The starting design is a 77-residue minibinder set against a pyridoxamine 5'-phosphate oxidase N-terminal domain-containing protein from the Terrabacteria group.

Target: MAKMAEEVIKAIGEYKPALVATADKNGMPNVSLKGSLRLLDDERVVFVNLRSPRTVKNLQENPFISATAFDPATRKGWRVWGKAEIVTSGALFEKFKKEYAERGTINHVIIINVDEALAF

Starting binder: SKKVNVEFDFFDFNPNPEKSLKGQLAGVLIIASLDKSAAEKAIEYLRELKEEVKEKFRPKVDKAIAKAEKMREAFDQ

Predicted structure:
């Protein structure tokens, strides 16, 4: 894991929603749009999963993940690459379950342990 | 036909789908530009979003639908 620069941390807070890319073990890609993606700390980001079955299936067999968001008008944004951790119980999961209770039942909390990040 | 696997997660837009409407519309239109299948899925998503937003936001969603429909038709050429 790597600590994200302050400009990346700021950009992740500013640019949403994120596009999240995953692939199965054969490299077949999937992209999902995630409104929940946010900073967890200076080495990790987090998002929740309600309705993204291919994203979760991919991460169960291939932990590599990337994400991006940007403003199309200015072309400014951020990119991260890392390895996913799927969380289905414990304090972090219960916190997000409560937060999203009126939106639906969350099935997973996904942590990206950041290996590389940049702002652009 | 080109293929891109895409997923949309609606949790951030219910109960307050208007909160991030500008960003959501921009992101969906970026996905719609990838290929015809992505454009079709983006249109379906935008039609669902239209039903979730208050009446005053529906013209913005309709404008995004029209843009996605243009993108879809462009792939037929």

Every structure and every effect on binding described here is computed, not measured.

The binder's first strand pairs with the target's backbone at Val31 and Leu33, and binder Glu7 hydrogen-bonds to target Asn30, Arg54 and Thr55. In the following loop, binder Asp9 forms a salt bridge with target Lys34. From the binder's first helix, Ile30 rests on target Phe70, and Ile31 on target Leu19 and Leu33. Each design below changes binder residues in the parent, meaning the best design so far.

## Design 1: Pro15

Proline 15, a loop residue that grazes target Arg103, goes to glutamine. The design ranks lower than the parent and has no reliable pose. Proline's rigidity may help shape this loop.

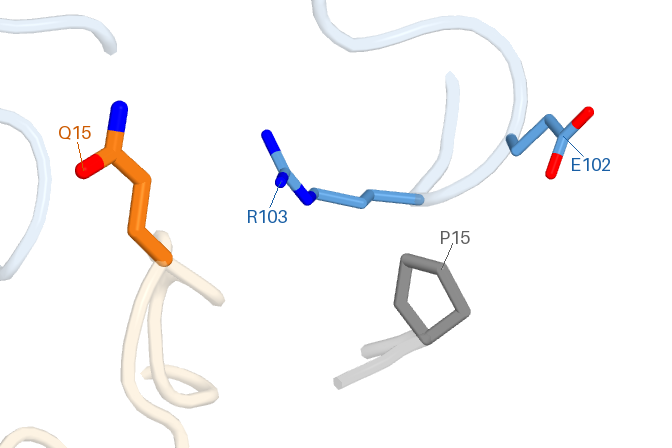
Proline 15 to glutamine, overlaid on the parent's pose, with the old side chain gray, the new one orange and target Glu102 and Arg103 blue. These views use one predicted model apiece and draw its polar contacts as dashes; a bond that most other predictions lack is treated as absent in the text.

## Design 2: Val6, Glu7, Phe8

The strand changes are valine 6 to tryptophan, glutamate 7 to methionine and phenylalanine 8 to glutamine. Val6 skims target Asn30 and Val31, Glu7 holds its hydrogen bonds, and Phe8 lies on target Leu33. This ranks lower, with no dependable placement. Losing the carboxylate is a plausible cause, though the changes cannot be separated.

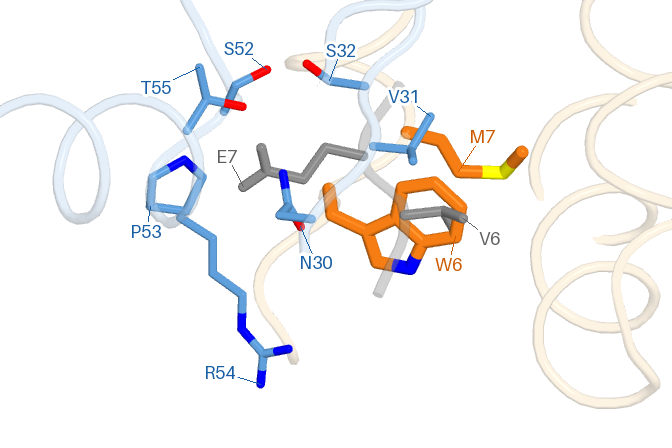
Glutamate 7 to methionine and valine 6 to tryptophan, overlaid on the parent's pose near target Asn30, Val31, Arg54 and Thr55.

## Design 3: Phe10, Asp12, Gln24

Phenylalanine 10 goes to valine, aspartate 12 to glutamate and glutamine 24 to tryptophan. In the loop, Phe10 has no steady contact and Asp12 hydrogen-bonds to the backbone of target Gly35 and Ser36. Gln24, in the first helix, just reaches target Pro17.

The design ranks far higher and becomes the parent. Val10 pairs its backbone with target Gly35 and packs against Leu50, Tyr100 and Arg103. Glu12 hydrogen-bonds to target Tyr100, and Trp24 covers target Pro17, Leu33 and Lys34. Binder Asp9 gains a bond to the backbone of target Ser52, while binder Asn5 and Phe11 give up some contacts. A better-seated loop and more buried nonpolar surface probably contribute, but no single change can be credited.

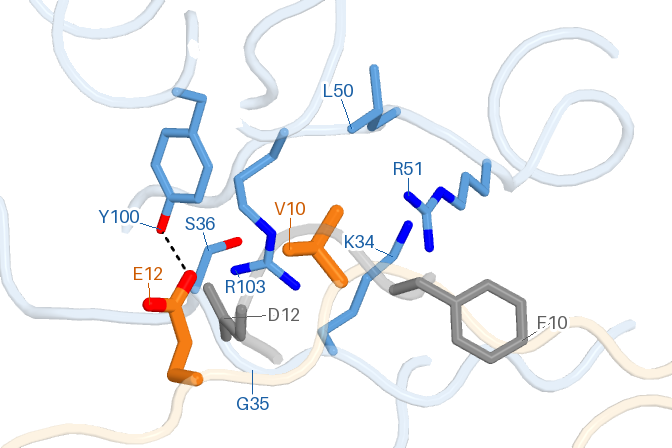
Aspartate 12 to glutamate and phenylalanine 10 to valine, among target Gly35, Ser36, Leu50, Tyr100 and Arg103.

## Design 4: Phe13

Phenylalanine 13, in the loop and without lasting target contact, goes to proline. The result ranks lower. Pro13 does meet target Tyr100, so the contacts do not explain the drop.

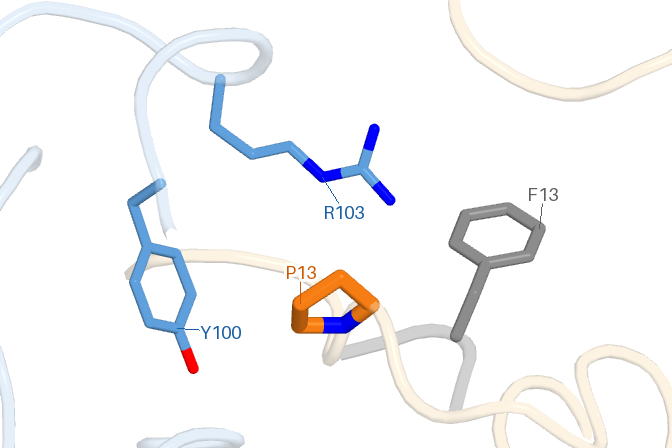
Phenylalanine 13 to proline near target Tyr100 and Arg103, with the parent overlaid on the new pose.

## Design 5: Asn14, Lys63

Asparagine 14 goes to aspartate in the loop, and lysine 63 to glutamate in the third helix. Neither has a steady target contact in the parent. The pair ranks higher and is carried forward. The new residues make no steady contact either, but binder Glu12 gains a salt bridge with target Arg103. The added negative charge may suit a site rich in arginine and lysine.

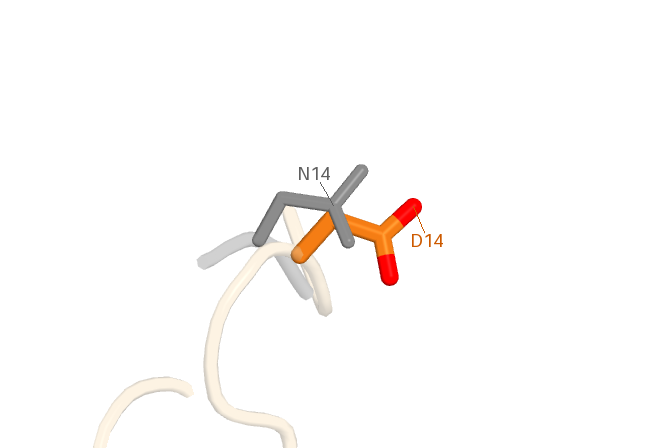
Asparagine 14 to aspartate, with no target residue near enough to draw.

## Design 6: Lys3, Asn5, Ile31

This design takes lysine 3 to glutamine, asparagine 5 to histidine and isoleucine 31 to tyrosine. Lys3 brushes target Met28 and Pro29. Asn5, in the strand, pairs with target Pro29 and Val31 and lies against Asn30 and Arg54, while Ile31 sits on target Leu19, Val31 and Leu33. The design ranks far lower, and its pose is uncertain. The larger rings at 5 and 31 may not fit.

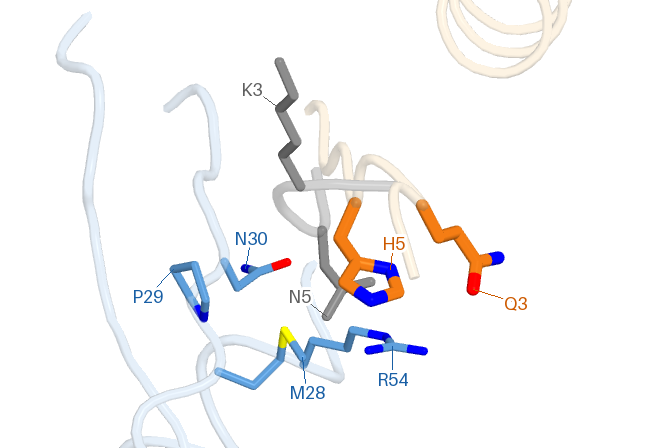
Asparagine 5 to histidine and lysine 3 to glutamine, beside target Met28, Pro29, Asn30 and Arg54.

## Design 7: Val4, Lys41, Lys56

Valine 4, which precedes the strand and touches target Pro29 and Asn30, goes to isoleucine. Two helix positions without steady contacts also change: lysine 41 to alanine and lysine 56 to glutamate. The design ranks about level, so the parent stays. Ile4 keeps target Pro29 and exchanges Asn30 for Val31, perhaps an even trade.

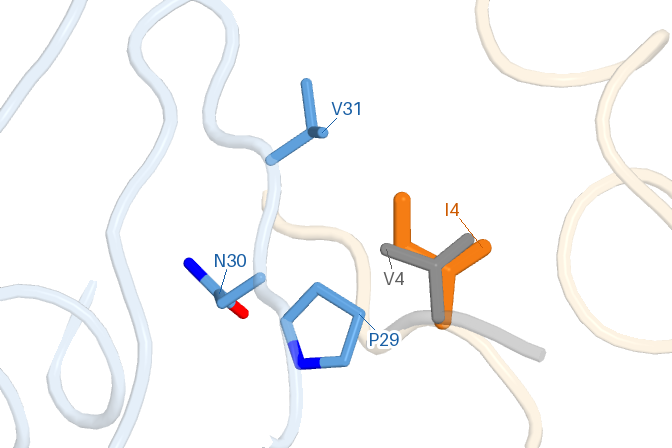
Valine 4 to isoleucine, with target Pro29, Asn30 and Val31.

## Design 8: Asn5

Asparagine 5, lying against target Asn30 and Arg54, goes to threonine. On its own, this change ranks far lower. Thr5 keeps the backbone pairing and adds hydrogen bonds to target Pro29 and Asn30, but the packing is gone. Binder Asp9 also loses contacts with target Leu33, Lys34 and Ser52, suggesting that a branched residue here unsettles the chain farther along.

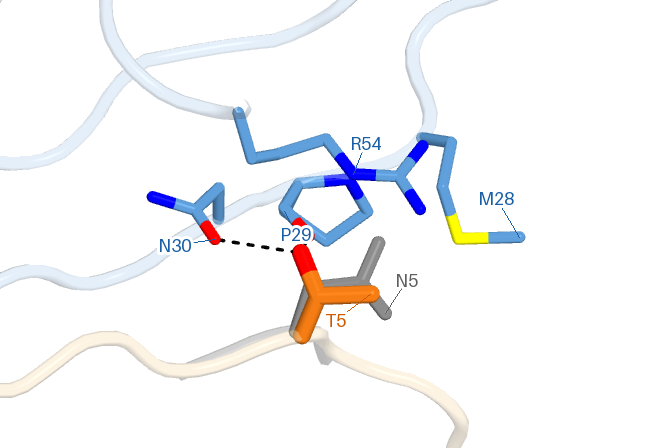
Asparagine 5 to threonine, with target Met28, Pro29, Asn30 and Arg54.

## Design 9: Val10, Phe11, Glu12

The loop changes are valine 10 to isoleucine, phenylalanine 11 to aspartate and glutamate 12 to tryptophan. Val10 pairs with target Gly35, Phe11's backbone bonds to target Arg103, and Glu12 engages target Tyr100 and Arg103.

Together they rank lower. Asp11 makes a salt bridge with target Lys34 and hydrogen bonds to Gly35 and Ser36. However, Ile10 lacks the backbone pairing, Trp12 only leans on target Arg103, and binder Val4 and Asn5 lose packing. The new polar contacts apparently do not repay these losses.

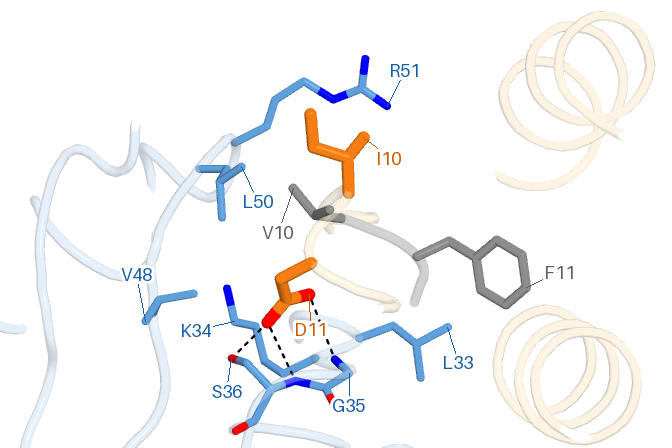
Phenylalanine 11 to aspartate and valine 10 to isoleucine near target Lys34, Gly35, Ser36 and Leu50, with the parent overlaid on the new pose.

## Design 10: Phe11

Phenylalanine 11, whose only steady contact is a backbone hydrogen bond to target Arg103, goes to proline. This ranks higher and becomes the parent. Pro11 keeps that bond. Binder Val10 moves its packing from target Arg103 to Arg51, and binder Glu12 stops packing against target Tyr100. Proline restricts the backbone, so it may hold the loop near its bound shape.

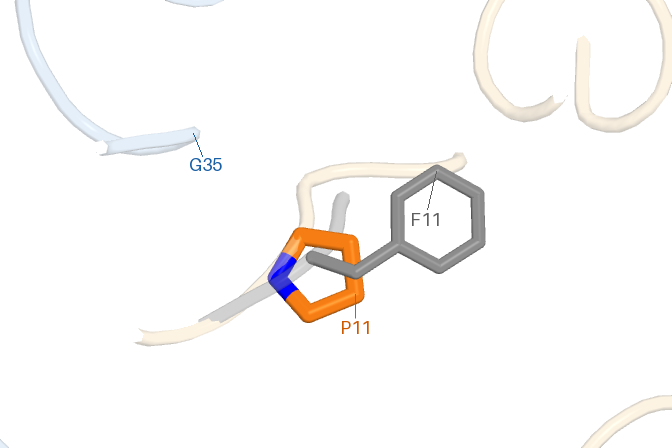
Phenylalanine 11 to proline, beside target Gly35.

## Design 11: Glu7, Asp9

Glutamate 7 goes to valine and aspartate 9 to tyrosine. Glu7 bonds to target Asn30, Arg54 and Thr55, while Asp9 links target Lys34 to the backbone of Leu50, Arg51 and Ser52. The design ranks far lower and cannot be placed reliably. Neither replacement accepts hydrogen bonds as a carboxylate does, which is the likely problem.

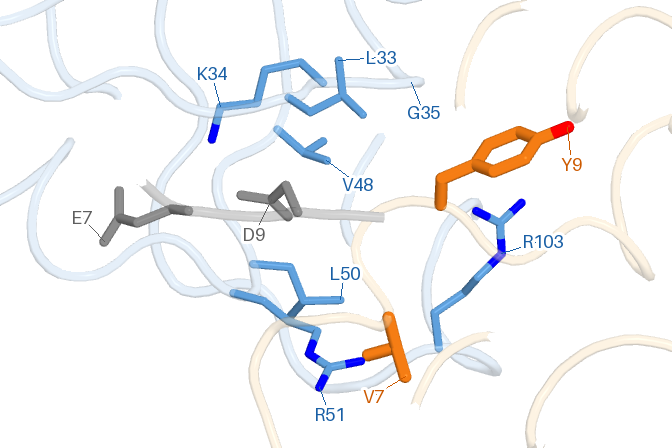
Aspartate 9 to tyrosine and glutamate 7 to valine, overlaid on the parent's pose near target Leu33, Lys34, Leu50 and Arg51.

## Design 12: Asn5, Asp9, Ile31

Here asparagine 5 goes to tryptophan, aspartate 9 to lysine and isoleucine 31 to valine. Their target partners include Asn30, Lys34 and Leu19, respectively. The combination ranks far lower, with no trustworthy pose. Lys9 would bring a positive charge beside target Lys34, although added bulk at 5 or reduced packing at 31 could also matter.

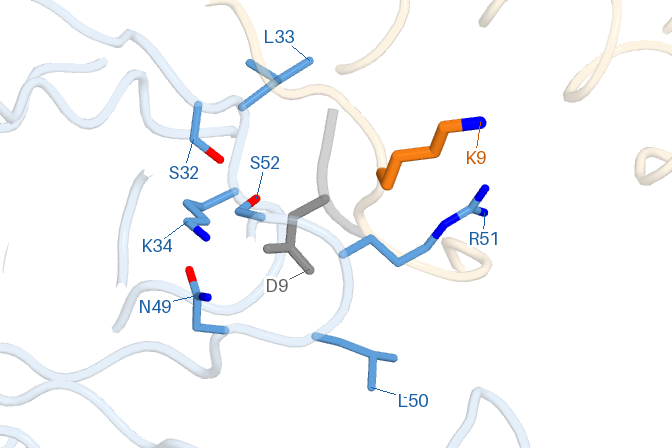
Aspartate 9 to lysine, overlaid on the parent's pose near target Lys34, Leu50, Arg51 and Ser52.

## Design 13: Val10, Ile31

Valine 10, nestled against target Leu50, Arg51 and Tyr100, goes to tryptophan. Isoleucine 31, on target Leu19, Val31 and Leu33, goes to asparagine. The pair ranks far lower and leaves the pose unresolved. Tryptophan may crowd the loop, and asparagine would put a polar group on a nonpolar patch.

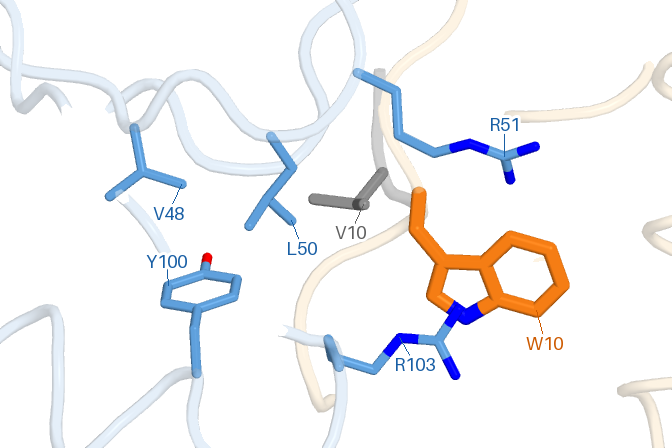
Valine 10 to tryptophan, among target Val48, Leu50, Arg51, Tyr100 and Arg103.

## Design 14: Glu7, Phe8, Glu12

The changes are glutamate 7 to tryptophan, phenylalanine 8 to glutamate and glutamate 12 to isoleucine. Glu7 holds its network around target Thr55, Phe8 skims target Leu33 and Arg51, and Glu12 bonds to target Tyr100 and Arg103. This ranks far lower, and no clear pose emerges. Losing both glutamates probably costs polar bonds that an acid at 8 cannot restore.

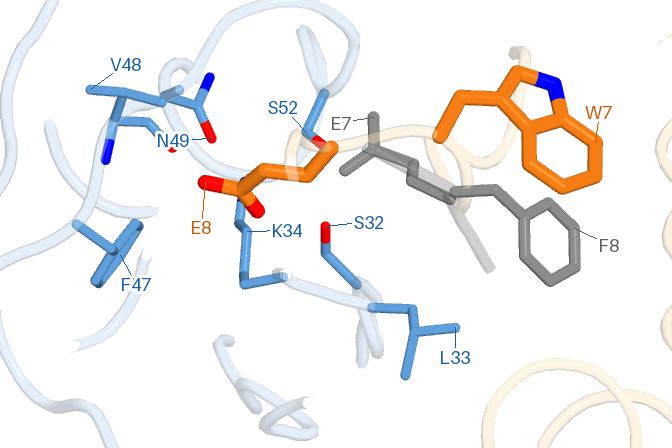
Glutamate 7 to tryptophan and phenylalanine 8 to glutamate, overlaid on the parent's pose near target Ser32, Leu33, Lys34 and Ser52.

## Design 15: Phe8

Phenylalanine 8, in light contact with target Leu33 and Arg51, goes to isoleucine. The design ranks far lower. Ile8 grazes the same residues, but binder Val4 and Glu7 lose some packing and binder Glu12 loses its bond to target Tyr100. The ring may support the binder's own shape, positioning other residues for contact.

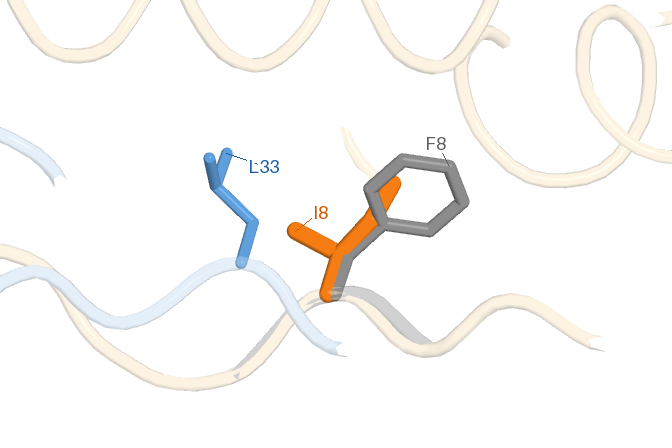
Phenylalanine 8 to isoleucine, beside target Leu33.

## Design 16: Val4

Valine 4, resting on target Pro29 and Asn30, goes to leucine. The result ranks lower. Leu4 keeps both partners and adds target Val31, so its contacts leave the outcome unexplained.

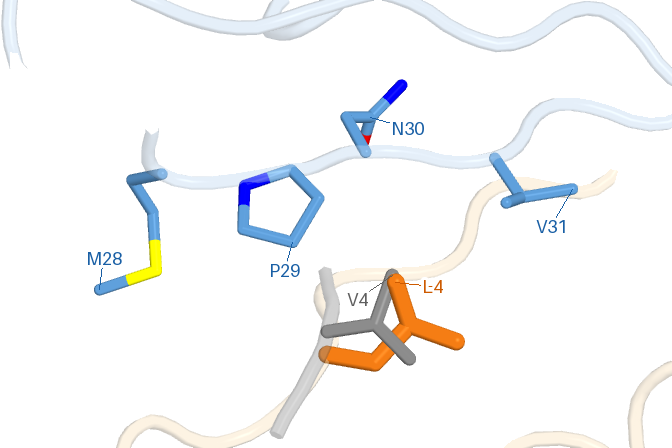
Valine 4 to leucine, with target Met28, Pro29, Asn30 and Val31.

## Design 17: Glu7, Ala26, Gly27

Glutamate 7, bonded to target Asn30, Arg54 and Thr55, goes to threonine. In the first helix, alanine 26, which grazes target Pro72, goes to phenylalanine, and glycine 27, close to target Leu19 and Leu33, goes to valine. The design ranks far lower, without a reliable pose. Threonine is probably too short to replace glutamate, and extra bulk may push the helix away.

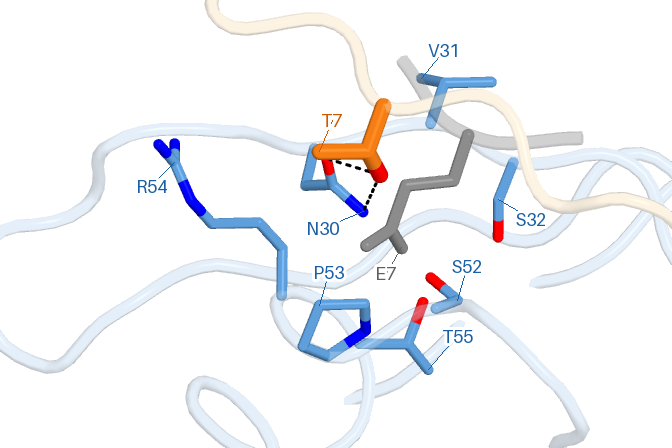
Glutamate 7 to threonine, among target Asn30, Ser32, Ser52, Arg54 and Thr55.

## Design 18: Glu7, Glu12

Glutamate 7, hydrogen-bonded around target Thr55, goes to methionine, and glutamate 12, paired with target Arg103, goes to tyrosine. The two together rank far lower, and placement is uncertain. Methionine has roughly glutamate's reach, which hints that length alone is insufficient at 7, though Tyr12 may share the blame.

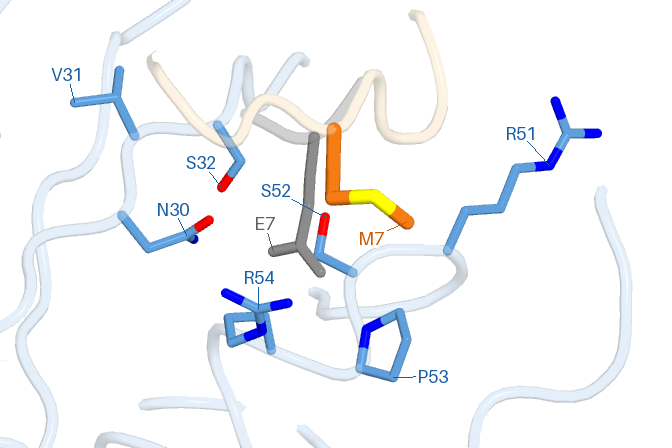
Glutamate 7 to methionine, among target Asn30, Ser32, Ser52 and Arg54.

## Design 19: Asp9, Pro11, Ile30

Aspartate 9 goes to threonine, proline 11 to glutamine and isoleucine 30 to valine. Asp9 bonds to target Lys34 and Leu50 through Ser52, Pro11's backbone bonds to target Arg103, and Ile30 rests on target Phe70. This ranks far lower. The pose shifts, the new residues make only glancing contacts, and binder Val10 no longer pairs with target Gly35. Binder Glu12 takes over the salt bridge to target Lys34, suggesting that the loop slips without its Asp9 anchor.

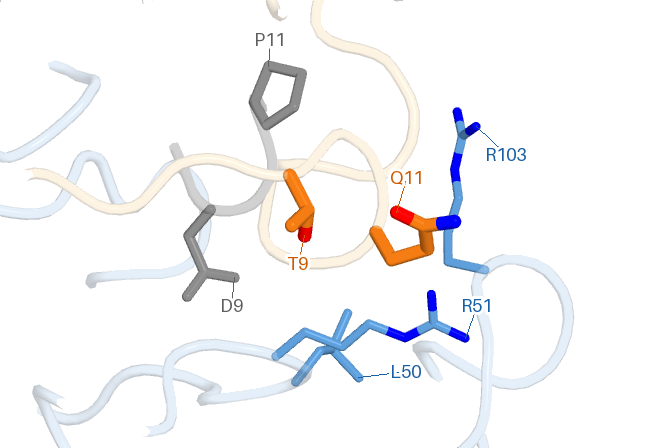
Aspartate 9 to threonine and proline 11 to glutamine near target Leu50, Arg51 and Arg103, with the parent overlaid on the new pose.

## What the predictions favor

Design 10 is the best overall, ranking far higher than the start with a confidently predicted interface. It carries Val10, Glu12 and Trp24 from design 3, Asp14 and Glu63 from design 5, and its own Pro11.

Final binder: SKKVNVEFDVPEFDPNPEKSLKGWLAGVLIIASLDKSAAEKAIEYLRELKEEVKEKFRPKVDEAIAKAEKMREAFDQ

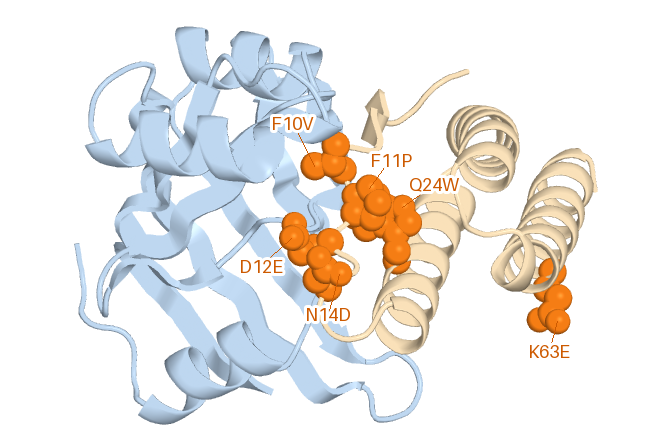
The final complex, with the target pale blue, the binder pale orange and side chains that differ from the start as orange spheres.

The predictions favor a binder that pairs its backbone along target Pro29 to Gly35 and anchors there with carboxylates. Binder Glu7 accepts hydrogen bonds near the start of the target helix at Arg54 and Thr55, and binder Asp9 joins target Lys34 to the Leu50–Ser52 loop. Every design replacing either ranks lower, though always alongside other changes.

In the binder's loop, the favored set is a compact valine at 10, proline at 11 and a glutamate at 12 that reaches target Tyr100 and Arg103. Nonpolar binder residues Trp24, Ile30 and Ile31 cover the target surface around Pro17, Leu19, Leu33 and Phe70. Binder Glu48 adds a salt bridge with target Arg51, and the acids at binder positions 14 and 63 help as a pair.

Single changes argue for keeping binder Asn5 and Phe8 over the branched threonine and isoleucine, and against leucine at 4, proline at 13 or glutamine at 15. Combined changes warn, less directly, against a large ring at 10, added bulk at 26 and 27, and replacing isoleucine at 31. Above all, the predictions disfavor trading away the backbone pairing or its acidic anchors for new local contacts.